Q: The target is a DUF3630 family protein from Pseudoalteromonas: MKISFSWKRDVDSIYPVCSSITDNNDDKSILSSLLMDDGGLSYDDTIPWVEEGIKRINSVLTIECASFDWDRERWRAEFTIENAQIYSLLDDSYFQILTTQQLKNALVEWKVLLESTPNIENIIEVDL

The starting minibinder is: SRARLVRRYQRRLAGSIEKLRFYTRLFLAKKNAGEASGEDYYRLAGLAAHMRRKIAFFKEQLRLLA

The predicted pose of the binder on its target:
């Protein structure tokens, strides 16, 4: 599974986006929805909570705890050492399962984009 | 259904409370380290204030659905 992180320009703003590279469900990637779920905050303001998500994943991967979770506004991730389940807080029948390492890689690279200088030519592709 | 709406607001309320505790812990750590005048400190305090507004909104929605 490949996911693309980039900057998109609109009139007076530039904002981060992510999308699935697959043609079959490019608008329905649940992982992309989790990453872009900013709860109405600017992208800068989301960075501390993304950092906490990575920290929680590391706690599980290093066996400091058996499981953990990480909420956005409308989406939640729950993870054990092997598996991460991402689902909608509004309807949990909308879910995706990844390895916990895949979720970590996605959050780490999303944070890299968010911390970069906004530039529509700056694209990060992640092979999950 | 009303029960589904209540569960949705309860979940979002719980998430907002968790984030309020998180942002509050972070800005108090900045204050205790003598960094209570930095841009990061004010940003974290603003994030905590944002979560308080969400908590108030979700509590009111739950009250109206009771």
């Amino acid at each position: 599974m490949k996911i693309s992180f980039s900057w998109k320009r609109d009139v007076d703003s530039i904002y981060p986006v992510c999308s699935s590279i697959t043609d079959n469900n490019d608008d329905k990637s649940i992982l992309s929805s989790l990453l872009m779920d900013d709860g109405g905050l600017s992208y800068d303001d989301t960075i501390p909570w993304v950092e906490e998500g990575i920290k929680r994943i590391n706690s599980v991967l290093t066996i400091e705890c058996a499981s953990f979770d990480w909420d956005r506004e409308r989406w939640r991730a729950e993870f054990t050492i092997e598996n991460a389940q991402i689902y909608s807080l509004l309807d949990d029948s909308y879910f995706q399962i990844l390895t916990t390492q895949q979720l970590k890689n996605a959050l780490v690279e999303w944070k890299v984009l968010l911390e970069s200088t906004p530039n529509i030519e700056n694209i990060i592709e992640v092979d999950l | 259904s009303r029960a589904r709406l209540v569960r949705r607001y309860q979940r979002r309320l719980a998430g907002s409370i968790e984030k309020l505790r998180f942002y509050t812990r972070l800005f108090l750590a900045k204050k205790n380290a003598g960094e209570a005048s930095g841009e990061d400190y004010y940003r974290l305090a603003g994030l905590a204030a944002h979560m308080r507004r969400k908590i108030a909104f979700f509590k009111e929605q739950l009250r109206l659905l009771a």

A: Every structure and change in binding described here is predicted, not measured.

Q: So if I introduce E18R into the binder, does binding go down?

A: Yes, predicted binding drops sharply. E18, on helix 1, rests against the target's W49 and forms a salt bridge with its R56. Arginine would put two positive charges together, a plausible cause, though the variant has no reliable pose to inspect. The starting design remains the current lead.

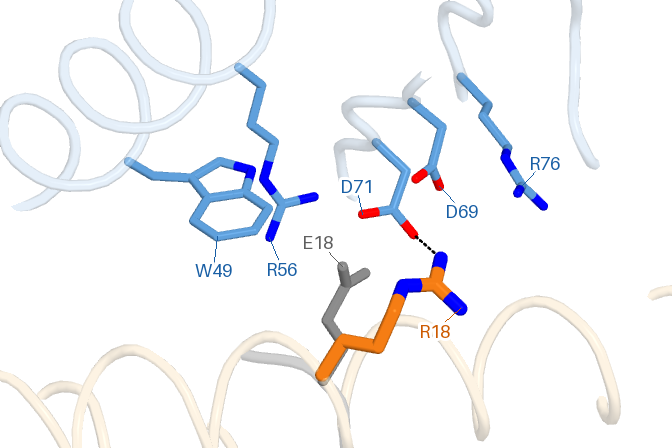
E18R near target W49, R56, D69, D71 and R76, with the old side chain gray, the new one orange and target residues blue. Throughout, dashed lines are the polar contacts of just the one model drawn; the description keeps to bonds found in a majority of the models.

Q: Does R8N/K19W do anything to binding at all?

A: Yes, it greatly weakens modelled binding. The binder's R8 and K19 lie against target L90 and R72 respectively, each hydrogen-bonding to its partner's backbone. Short asparagine and bulky tryptophan may not reproduce those bonds, but no convincing pose emerges, and neither edit can be singled out.

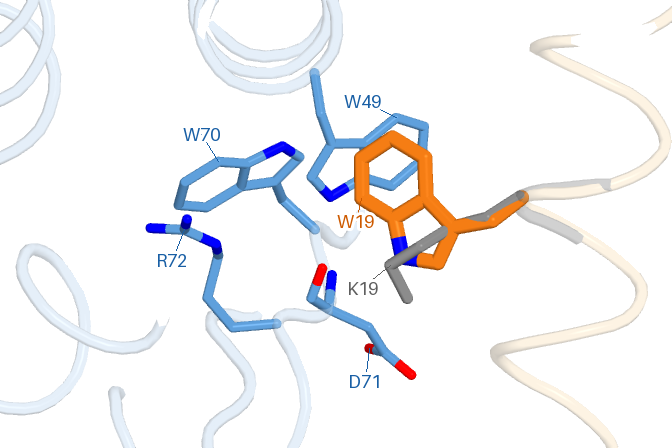
K19W overlaid on the earlier pose, with target W49, W70, D71 and R72.

Q: Does E18D/L47K reduce the binder's affinity for the target?

A: Yes, it reduces predicted affinity. D18 keeps the salt bridge to target R56 but no longer touches W49, probably because it is shorter. On helix 2, K47 retains leucine's contact with target L41 and adds D45. Either the lost packing or a charge beside hydrophobic L41 could be responsible.

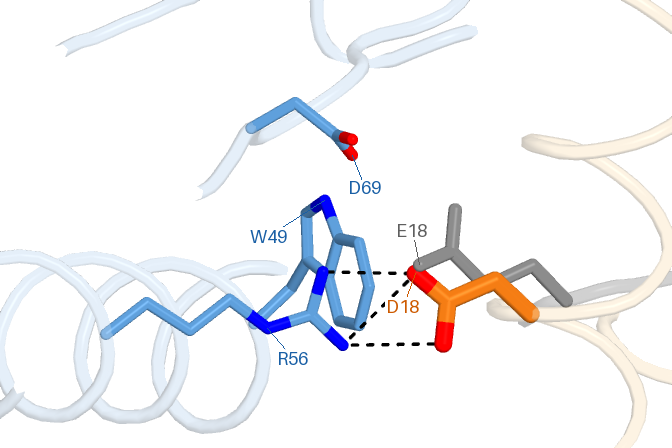
E18D with target W49, R56 and D69.

Q: Is K19L tolerated without loss of affinity?

A: No, much of the computed affinity is lost. Leucine settles against target W49 but gives up lysine's packing and backbone hydrogen bond with target R72. This suggests that hydrophobic contact cannot replace a long side chain with a hydrogen-bonding tip.

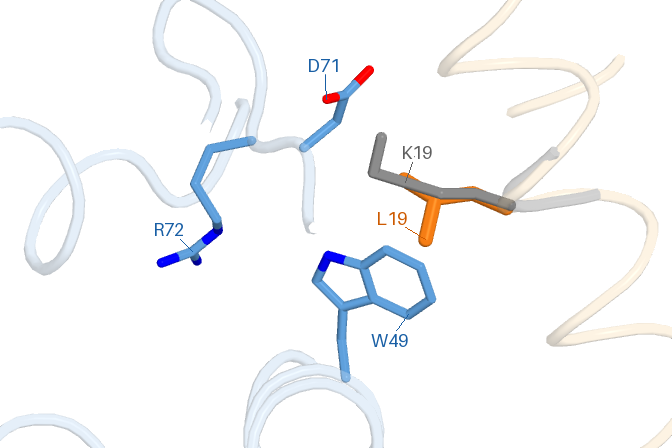
K19L with target W49, D71 and R72.

Q: If we make K54S/F58H, do we lose affinity?

A: Yes, predicted affinity falls steeply. Serine loses K54's salt bridge to target E73, while binder position 58 makes no lasting contact before or after. The binder's K19 also loses its hydrogen bond to the target's R72 backbone. Both losses may matter, but the trial cannot separate the edits.

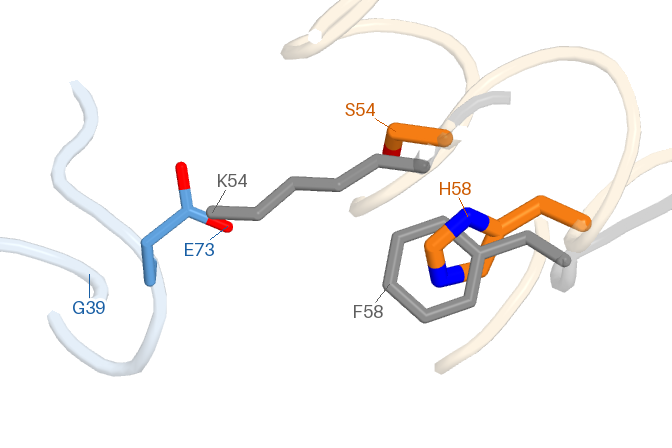
K54S/F58H with target G39 and E73.

Q: Should F22R go into the affinity-maturation round?

A: No, it is predicted to undermine binding badly. F22 lies against the target's P48 and W49, whose rings suit an aromatic partner. Charged arginine probably fits that surface poorly, although no dependable pose shows how.

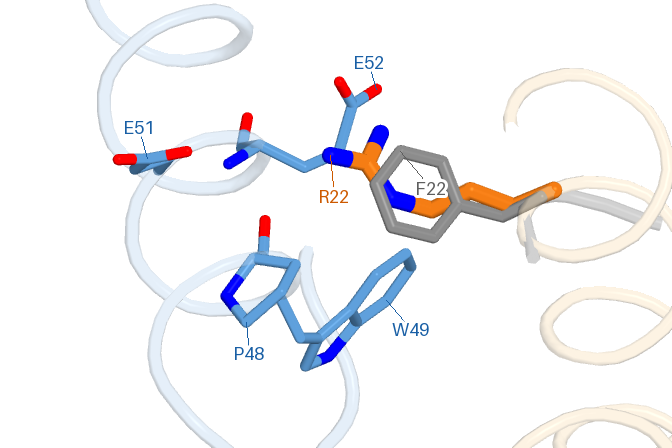
F22R overlaid on the earlier pose, with target P48, W49, E51 and E52.

Q: So if I introduce M51Y, does binding go down?

A: No, predicted binding goes up. M51 has no consistent target contact, whereas tyrosine meets target L41 and hydrogen-bonds to E73. A ring with a polar tip seems well matched to this mixed surface. Elsewhere, binder R11 and K54 gain packing against target L89 and E73 respectively, and binder R43 bonds to the target's D44 backbone. This variant becomes the current lead.

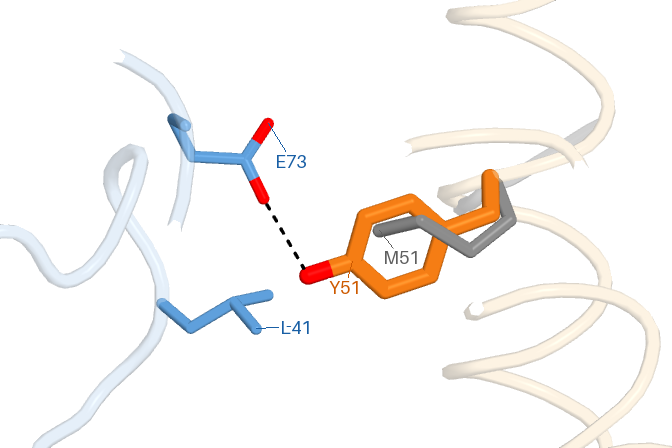
M51Y with target L41 and E73.

Q: Does adding R8Y do anything to binding?

A: Yes, it strengthens modelled binding. Tyrosine gives up arginine's hydrogen bond to the target's L90 backbone but covers both L89 and L90, suggesting that this loop rewards hydrophobic coverage. Binder R4 also gains a salt bridge to target D91, while binder R11 and R12 bond to the backbones of target L89 and E73. R8Y joins the current lead.

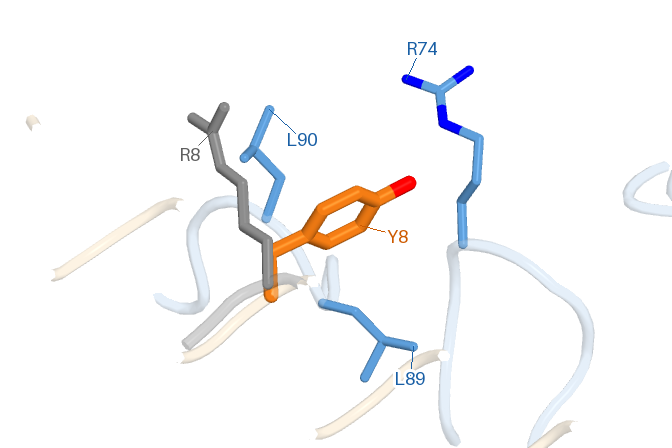
R8Y with target R74, L89 and L90.

Q: Does R12E reduce the binder's affinity?

A: Yes, it greatly reduces predicted affinity. R12 holds target E73 through packing, a salt bridge and a backbone hydrogen bond. Glutamate pairs with target R76 instead, and binder K19 loses its packing against target R72. The new charge pair apparently cannot make up for releasing E73, so R12 stays.

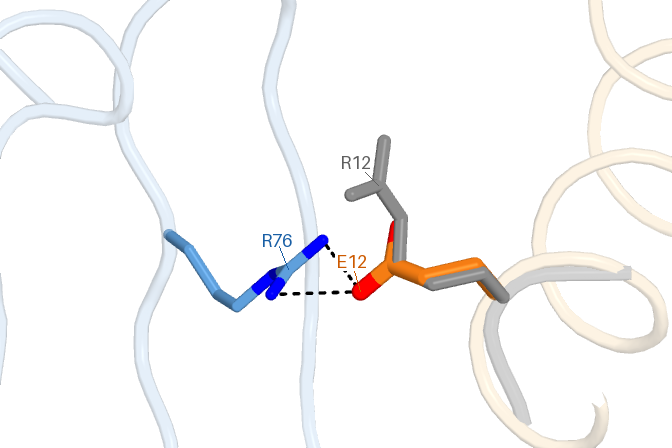
R12E with target R76, the old binder overlaid on the new pose.

Q: Is L44Y/L47V tolerated without loss of affinity?

A: Yes, and computed affinity even improves. Y44 reaches target P48, where L44 had no steady partner, and V47 keeps leucine's contacts with target L41 and D45. Binder Y23 gains contact with target W49 and the D45 backbone, and binder L26 with target P48, although binder K19 loses a backbone bond to target D71 and packing against R72. Fuller coverage around P48 may explain the gain, but neither edit is tested alone. Both enter the current lead.

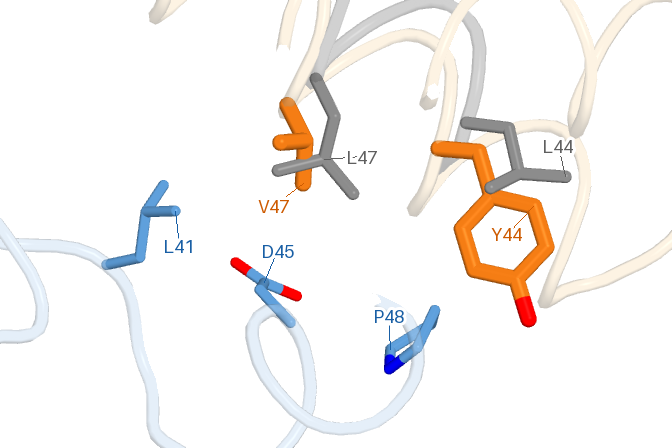
L44Y/L47V with target L41, D45 and P48.

Q: If we make R12K/K54G, do we lose affinity?

A: No, predicted affinity is about the same. K12 preserves arginine's interactions with target E73, though not its contact with R74. Glycine removes K54's bond to the target's G39 backbone, and binder Y23 slips off target P48. Lysine thus seems adequate at 12, and K54 dispensable in this setting. The current lead is unchanged.

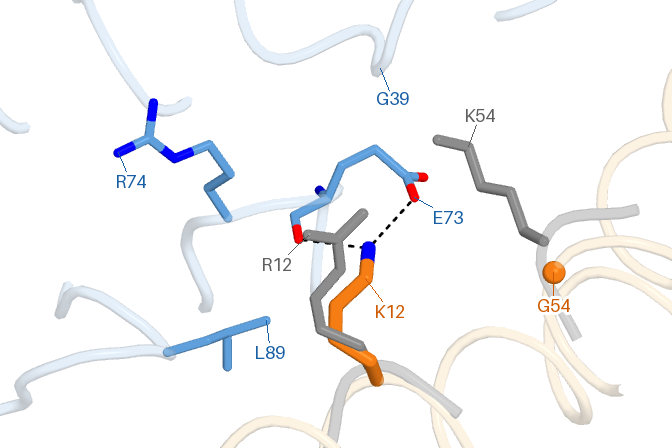
R12K/K54G with target G39, E73, R74 and L89.

Q: Should R4Y go into the affinity-maturation round?

A: It is optional, as modelled binding seems unaffected. R4 touches target L90 and forms a salt bridge with D91, while tyrosine only grazes them. Those contacts apparently contribute little, and the current lead keeps R4.

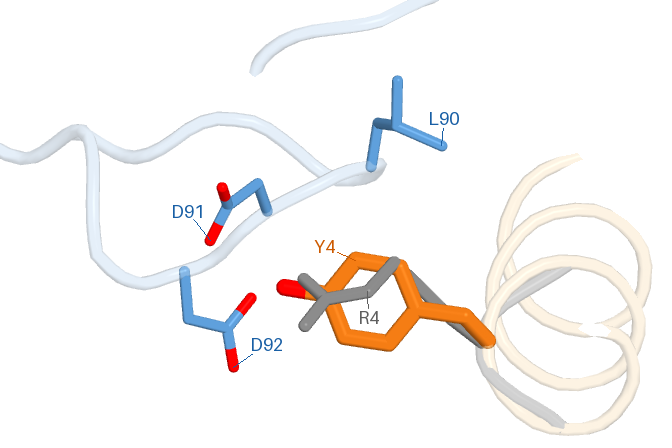
R4Y with target L90, D91 and D92.

Q: If I introduce F22Y, does binding go down?

A: Yes, predicted binding drops sharply. In the current lead, F22 nestles against target P48, W49 and E52. Tyrosine adds only a hydroxyl, yet the variant cannot be placed with confidence. There may be no room for that group, or burying it may be costly.

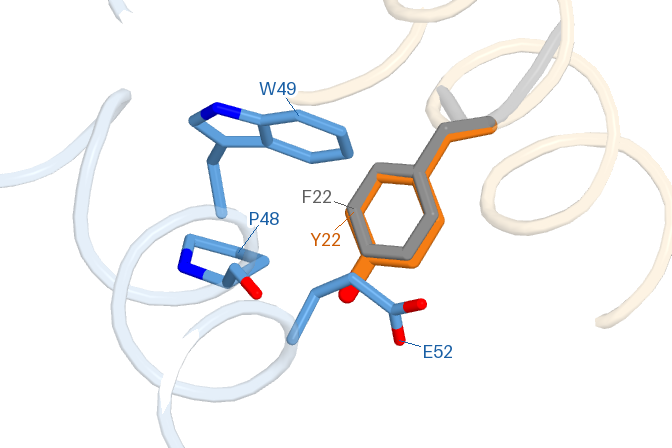
F22Y overlaid on the earlier pose, with target P48, W49 and E52.

Q: Does K19R/F22R do anything to binding?

A: Yes, it severely weakens computed binding. R19 keeps lysine's target partners and adds a salt bridge to E73. R22 pairs with target E52 and still touches W49, but leaves P48. Binder L26 and Y44 also lose P48, and binder V47 loses target L41. Extra salt bridges seem a poor exchange for that packing. The result echoes F22R alone and leaves K19R's own effect unknown.

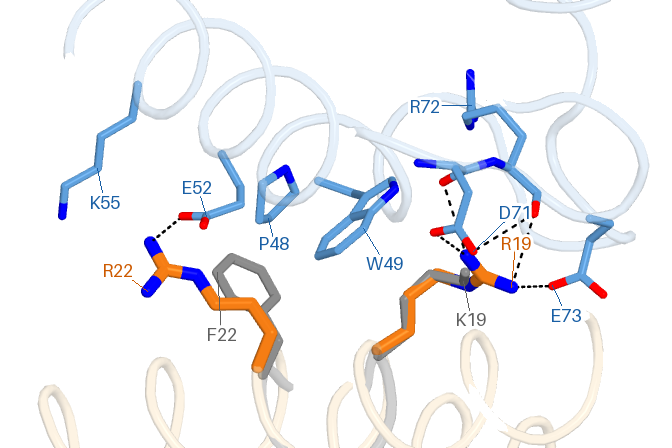
K19R/F22R with target P48, W49, E52, D71, R72 and E73.

Q: Does E18Y/V47I reduce affinity for the target?

A: Yes, it reduces predicted affinity. Y18 touches target W49 and R56, but replaces the salt bridge to R56 with a hydrogen bond. I47 keeps valine's partners, while binder Y23 loses target W49. The missing charge pair is a plausible cause, though the larger isoleucine may contribute.

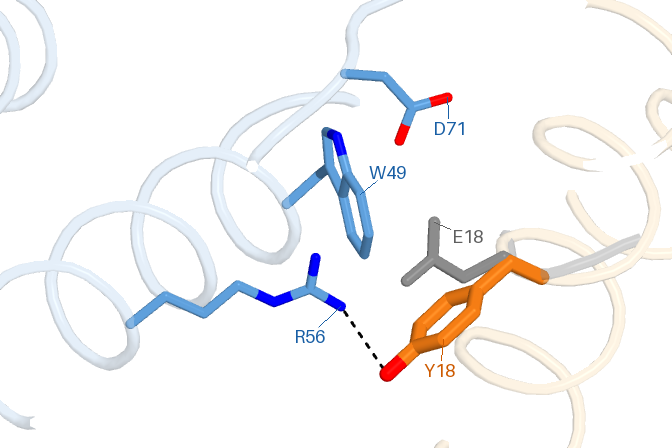
E18Y with target W49, R56 and D71.

Q: Is R4W/K19V tolerated without loss of affinity?

A: No, the predicted loss is large. W4 lies against target L90 and D91, trading the D91 salt bridge for a bond to the L90 backbone, and binder R11 shifts its hydrogen bond from target L89 to Y87. V19 still touches target W49 but loses the D71 salt bridge and R72 backbone bond. The resemblance to K19L points toward position 19, without clearing R4W.

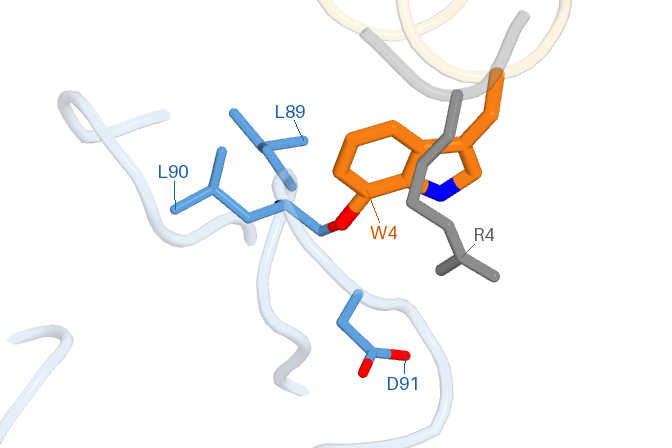
R4W with target L89, L90 and D91.

Q: Which design comes out best overall?

A: The one carrying R8Y/L44Y/L47V/M51Y, which is predicted to bind far better than the start and has a confidently modelled interface: SRARLVRYYQRRLAGSIEKLRFYTRLFLAKKNAGEASGEDYYRYAGVAAHYRRKIAFFKEQLRLLA

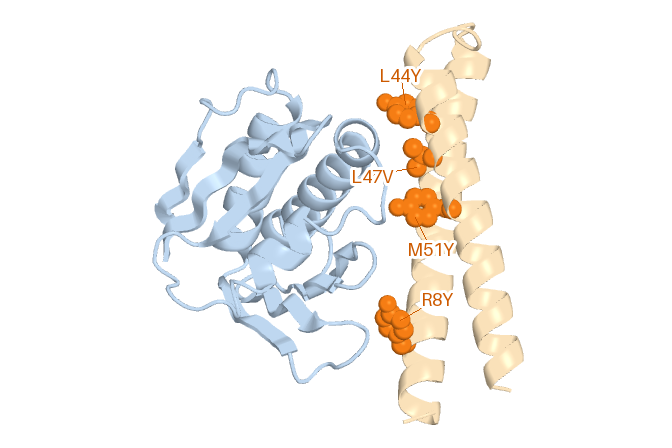
The whole final complex, with the target pale blue, the binder pale orange and side chains that differ from the start as orange spheres.

Q: What does this target want from a binder?

A: On binder helix 1, the predictions favor phenylalanine at 22 against target P48 and W49, supported by matched charges: glutamate at 18 for target R56, lysine at 19 for target D71 and the R72 backbone, and arginine or lysine at 12 for target E73.

Around that core, they favor tyrosine at 8 over target L89 and L90, and at 51 against target L41 and E73. Tyrosine at 44 and valine at 47 are favored as a pair, covering target P48, L41 and D45. Binder position 4 looks flexible, while 54 gives mixed results in paired edits.

They argue against reversing the charge at 12 or 18, putting a hydrophobic residue at 19, or adding a charge or even a hydroxyl at 22. A new salt bridge is no assurance of better predicted binding when existing packing is lost with it.